The site on this AlpA family transcriptional regulator posed a mixed chemical problem. Exposed leucine, proline and tryptophan side chains lay among several arginines, so a binder had to cover a nonpolar patch while accommodating the positive charges around it.

Target sequence: MPKPSLPASAPHPTPASDDPLLTAREGAAEVRLSLPAFWRGVRDGRFPAPVYPAARAPRWVRSELRAAVMRTRMLPTEAVAARRAKKQHRVTHEMSA

Starting design, a 94-residue minibinder: SMSKEELKREIKRLKARVNKYVDEFIEAMGKGDYKKTIKIIDKILDLFGKIYPLLERLYVEHGMPEEEFRRKARILRELYEDYAELREELKRMQ

All structures were modeled, and their implications for binding are estimates that no experiment has tested.

Initially, the binder's helix 1 laid Phe25, Ile26 and Met29 across the patch formed by target Leu35, Pro36 and Trp39. Helix 3 ran from target Ser34 and Pro36 toward Arg40 and Arg43. Every mutation below was in the binder.

## Position 34

Aspartate in place of Tyr34, on helix 2, strengthened predicted binding. The tyrosine had only grazed target Arg43, whereas the aspartate formed a salt bridge with it. That arginine gave up its bridge to binder Glu89 and its packing with Met93, but the new pairing apparently outweighed both. This variant became the working design.

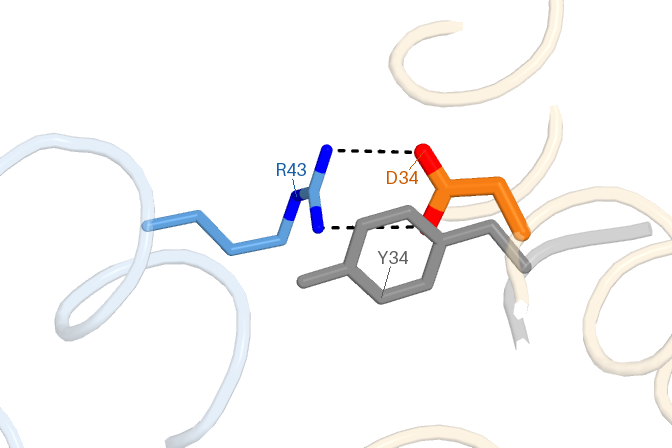
Aspartate in place of Tyr34 beside target Arg43, with the old side chain gray, the new one orange and the target blue. Only one of the repeated predictions is pictured each time, with dashes for its possible hydrogen bonds; a bond that most other predictions lack is treated as absent in the text.

## Position 82

With isoleucine in place of Asp82, on helix 3, predicted binding was far weaker. The aspartate had hydrogen-bonded to target Ser34 and rested against Pro36. The variant had no reliable pose, perhaps because a hydrocarbon side chain cannot partner the serine hydroxyl.

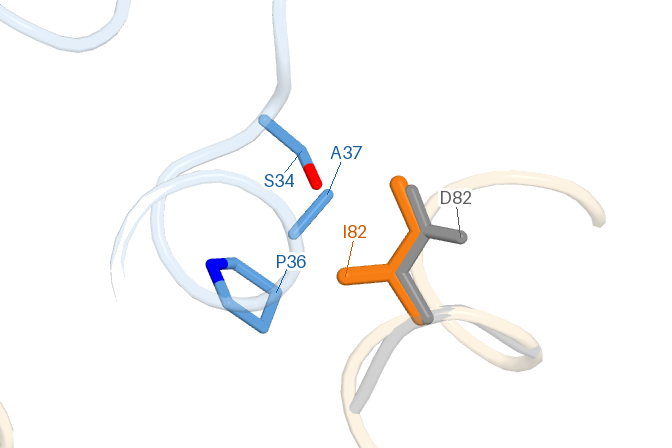
Isoleucine in place of Asp82, overlaid on the earlier pose near target Ser34, Pro36 and Ala37.

## Positions 22 and 82

Isoleucine in place of Val22 and phenylalanine in place of Asp82 greatly weakened predicted binding. Val22, on helix 1, had lightly touched target Arg25 and Leu35. The complex could no longer be modeled confidently. Losing the polar group at 82 was the likelier cause, though the mutations were not separated.

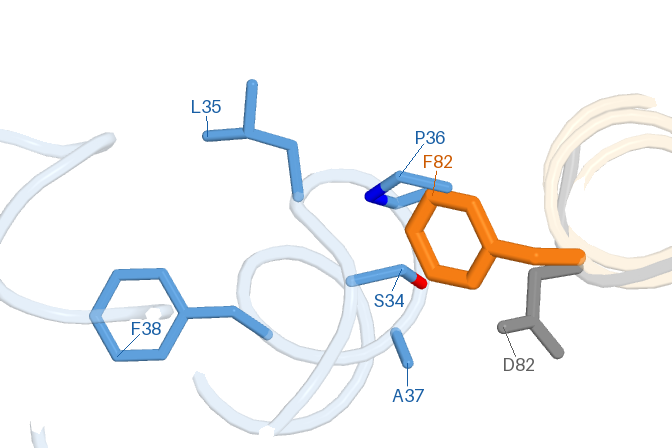
Phenylalanine in place of Asp82, overlaid on the earlier pose along target Ser34 to Phe38.

## Position 90

Arginine in place of Leu90 gave weaker predicted binding. This helix 3 leucine had leaned on target Arg43, and its replacement found no stable partner. Binder Met93 gained contact with Arg43, but Met29 and Asp34 lost theirs, and the hydrogen bond from the Gly30 backbone to target Tyr52 disappeared. Repulsion between the arginines may have unsettled this edge.

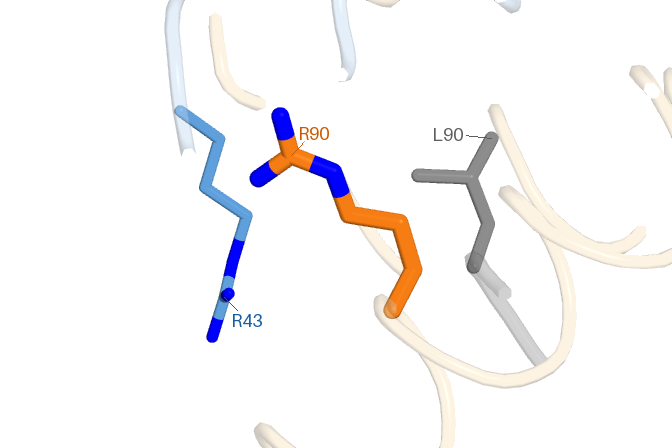
Arginine in place of Leu90 near target Arg43.

## Position 82 again

Serine in place of Asp82 weakened predicted binding. It kept both the hydrogen bond to target Ser34 and the contact with Pro36, although binder Glu89 stopped packing against target Arg40. The local contacts did not explain the decline; the missing negative charge may have mattered on so basic a surface.

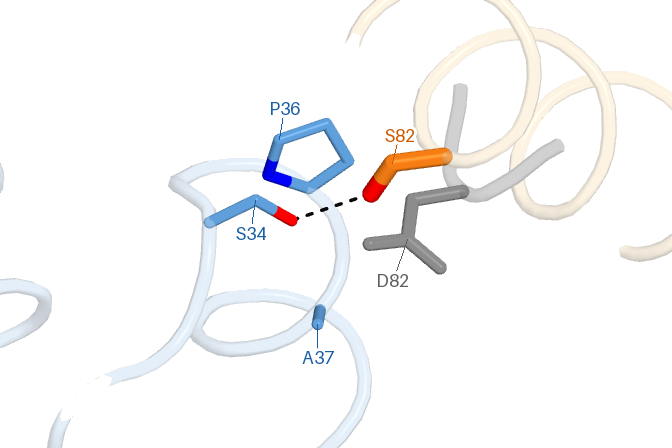
Serine in place of Asp82 beside target Ser34, Pro36 and Ala37.

## Positions 83 and 85

The variant with valine in place of Tyr83 and glutamine in place of Glu85 was predicted to bind far more weakly. On helix 3, Tyr83 had covered target Pro36, while Glu85 had formed a salt bridge with Arg40. No dependable pose emerged, and losing either the ring or the charge could have been responsible.

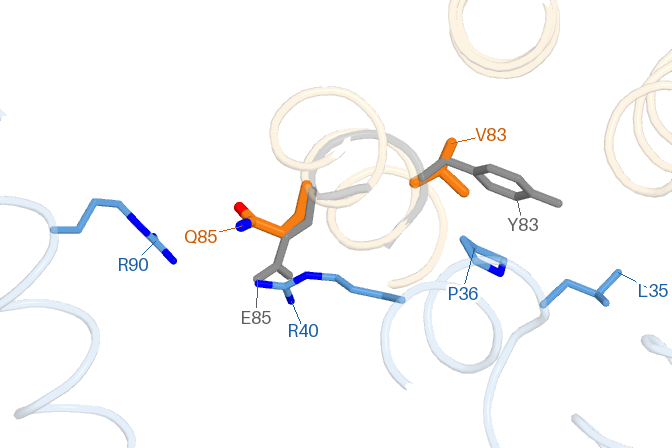
Valine in place of Tyr83 and glutamine in place of Glu85, overlaid on the earlier pose near target Pro36 and Arg40.

## Positions 79 and 86

Phenylalanine in place of both Leu79 and Leu86 made predicted binding much weaker. On helix 3, position 79 went from brushing target Ser34 to packing against it, and position 86 added Trp39 and Arg43 to its contacts with Pro36 and Arg40. The binder shifted, however: Met29 and Leu90 left target Arg43 as Met93 reached it, and Asp82 came off target Pro36. The larger rings probably gained their contacts at the expense of the overall fit.

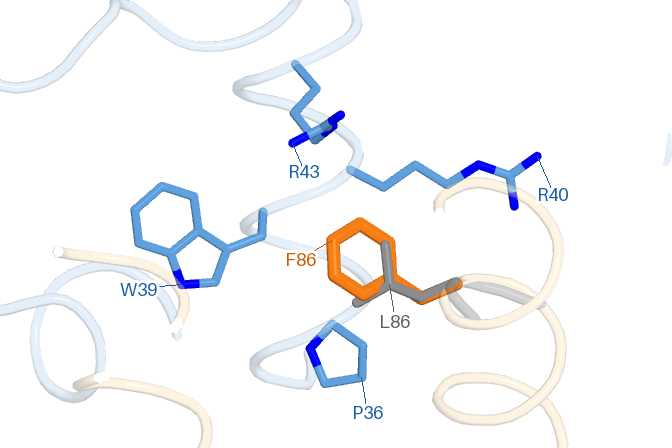
Phenylalanine in place of Leu86 among target Pro36, Trp39, Arg40 and Arg43, with the earlier binder overlaid on the new pose.

## Position 93

Phenylalanine in place of Met93 left predicted binding essentially unchanged. The methionine, at the end of helix 3, had only skimmed target Arg43, and the ring made no lasting contact, so little seemed at stake. The working design kept methionine.

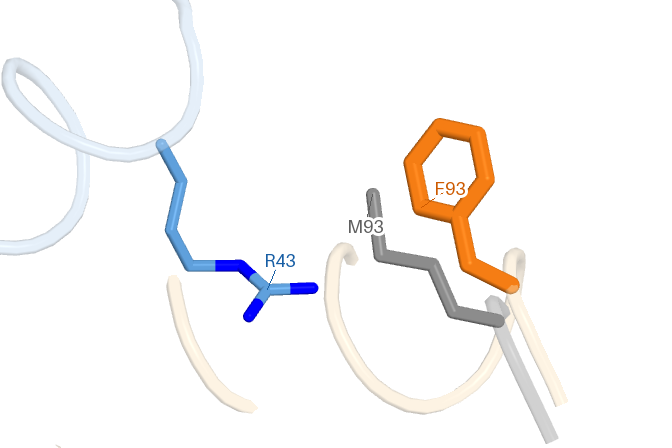
Phenylalanine in place of Met93 near target Arg43.

## Positions 29 and 83

With glutamine in place of Met29 and methionine in place of Tyr83, predicted binding weakened sharply. Met29 had lain against target Trp39 and Arg43, and Tyr83 against Pro36. The variant could not be placed with confidence. Added polarity beside the tryptophan and the loss of a ring beside the proline were both plausible causes.

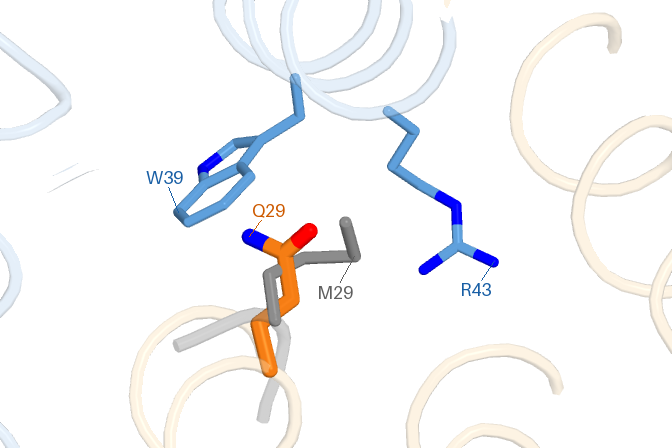
Glutamine in place of Met29, overlaid on the earlier pose beside target Trp39 and Arg43.

## Position 31

Glutamine in place of Lys31 made no appreciable difference to predicted binding. The helix 1 lysine had held a positive charge near target Arg56, which the neutral glutamine scarcely touched. Any repulsion there was presumably mild, and the mutation was not retained.

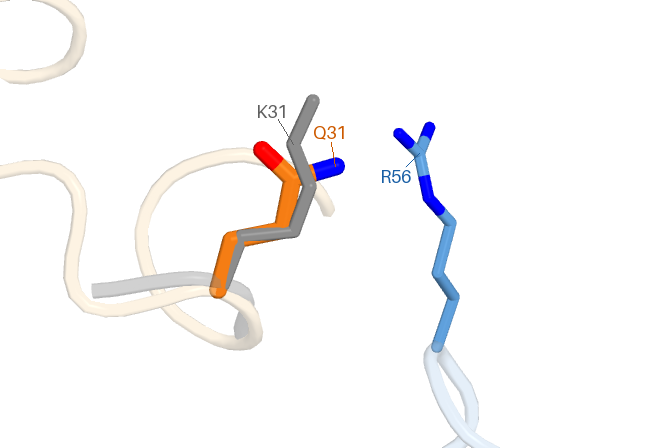
Glutamine in place of Lys31 near target Arg56.

## Positions 41 and 82

Combining methionine in place of Ile41 with glutamate in place of Asp82 produced weaker predicted binding. Position 41, on helix 2, had no consistent target contact before or after. Glu82 preserved the interactions with target Ser34 and Pro36, but binder Phe25 lost its contact with that proline. The longer acid may have altered the spacing, although an indirect effect of Met41 could not be excluded.

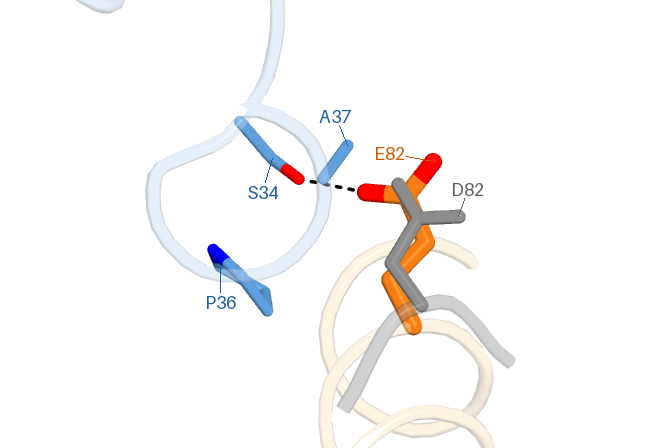
Glutamate in place of Asp82 beside target Ser34, Pro36 and Ala37.

## Positions 38 and 83

Lysine in place of Ile38, together with leucine in place of Tyr83, left predicted binding far weaker. Ile38, on helix 2, had not steadily engaged the target, and the variant had no convincing pose. A charge at 38 might have disturbed the binder's own packing, or leucine might have covered target Pro36 less well than the flat tyrosine ring.

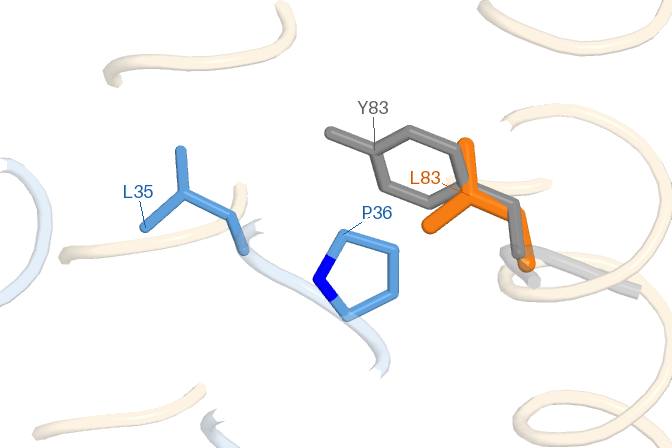
Leucine in place of Tyr83, overlaid on the earlier pose near target Leu35 and Pro36.

## Positions 83 and 89

For glutamine in place of Tyr83 and alanine in place of Glu89, the prediction was much weaker binding. Glu89, on helix 3, had formed a salt bridge with target Arg40 while sitting near the like-charged Asp44. The variant's placement was uncertain, as with every replacement of Tyr83. That pattern suggested the ring on target Pro36 mattered, but Tyr83 was never mutated alone.

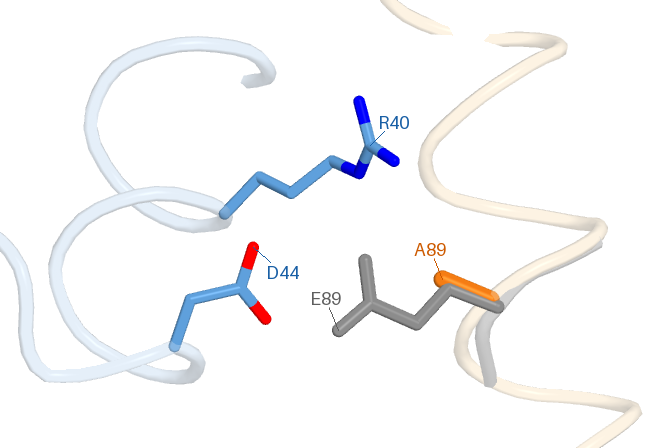
Alanine in place of Glu89, overlaid on the earlier pose near target Arg40 and Asp44.

## Position 89

With leucine in place of Glu89, predicted binding became stronger. Leucine gave up the salt bridge to target Arg40 and packed against Arg40, Arg43 and Asp44. Binder Leu86 also reached target Trp39, and Met93 settled against Arg43. An arginine's methylene groups offer a nonpolar surface, and using it while relieving repulsion from Asp44 probably repaid the lost bridge. Leu89 joined Asp34 in the working design.

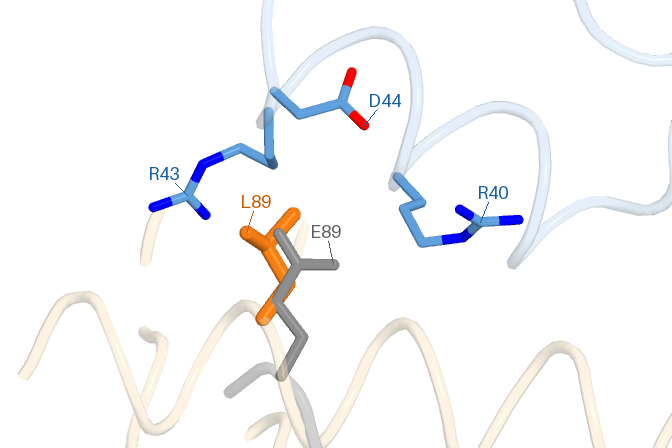
Leucine in place of Glu89 beside target Arg40, Arg43 and Asp44.

## Position 85

Tyrosine in place of Glu85 led to weaker predicted binding. The ring still lay against target Arg40 but could not reproduce the salt bridge, and binder Leu89 lost contact with target Arg43. With Glu89 already gone, this mutation removed the remaining acidic partner of Arg40, a likely cost.

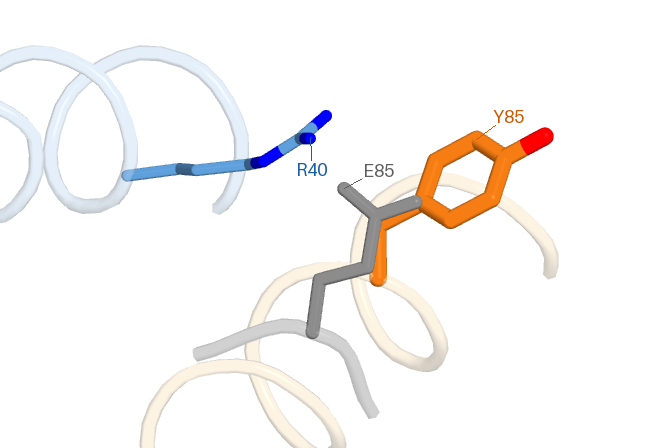
Tyrosine in place of Glu85 beside target Arg40.

## Positions 23 and 25

Glutamine in place of Asp23 and tyrosine in place of Phe25, both on helix 1, weakened predicted binding greatly. The salt bridge from Asp23 to target Arg25 dwindled to a glancing contact. The ring at 25 stayed on target Trp39 but exchanged Pro36 for Leu35. The lost charge, the hydroxyl added at a nonpolar patch, or both could account for this.

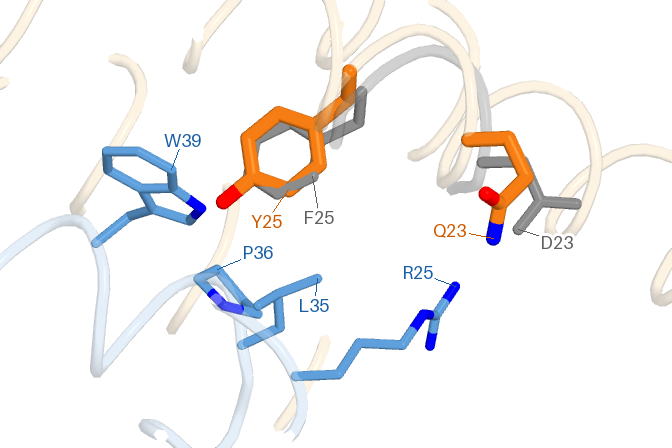
Glutamine in place of Asp23 and tyrosine in place of Phe25, with target Arg25, Leu35, Pro36 and Trp39.

## Positions 19 and 26

Glutamate in place of Asn19 and aspartate in place of Ile26 yielded stronger predicted binding. On helix 1, position 19 made no persistent target contact in either form. Ile26 had packed against target Arg25 and Leu35; aspartate kept the Leu35 contact and hydrogen-bonded to Trp39, whose indole NH is a natural donor. That bond may have helped, as may the extra negative charge, but neither mutation was tested alone. Both entered the working design.

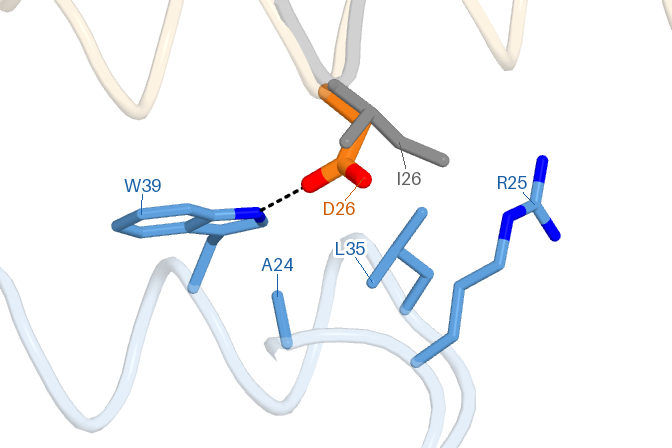
Aspartate in place of Ile26 among target Ala24, Arg25, Leu35 and Trp39.

## What the target favored

The best design carried Glu19, Asp26, Asp34 and Leu89. Its interface was modeled with confidence, and its predicted binding was far stronger than that of the starting design.

Final sequence: SMSKEELKREIKRLKARVEKYVDEFDEAMGKGDDKKTIKIIDKILDLFGKIYPLLERLYVEHGMPEEEFRRKARILRELYEDYAELRELLKRMQ

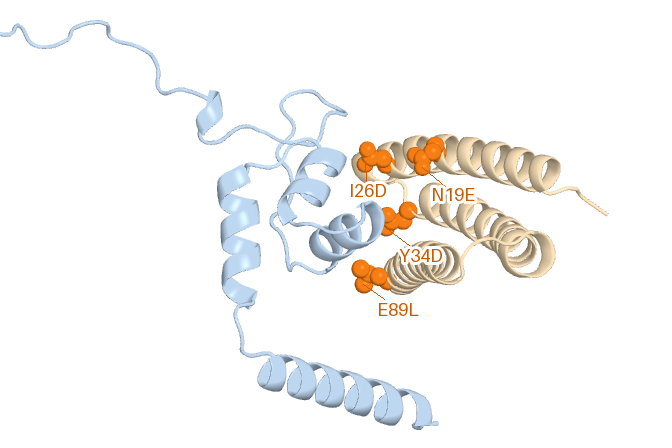
The final complex, with the target pale blue, the binder pale orange and the side chains changed from the start as orange spheres.

The predictions favored a nonpolar center, with binder Phe25, Met29, Tyr83 and Leu86 covering the target's Leu35, Pro36 and Trp39 patch. Around it, they favored acids at binder positions 23, 34 and 85, paired with target Arg25, Arg43 and Arg40 respectively. Aspartate was the best residue tried at 82, facing target Ser34, and another at 26 offered a hydrogen bond to Trp39. At binder position 89, near target Asp44, leucine was preferred to an acid. Single mutations supported the choices at 34, 82, 85 and 89, while the others rested on contacts and paired changes.

The predictions disfavored a nonpolar side chain at binder position 82, a positive charge at 90 and added bulk at 79 and 86 together, as well as every combination that removed Tyr83.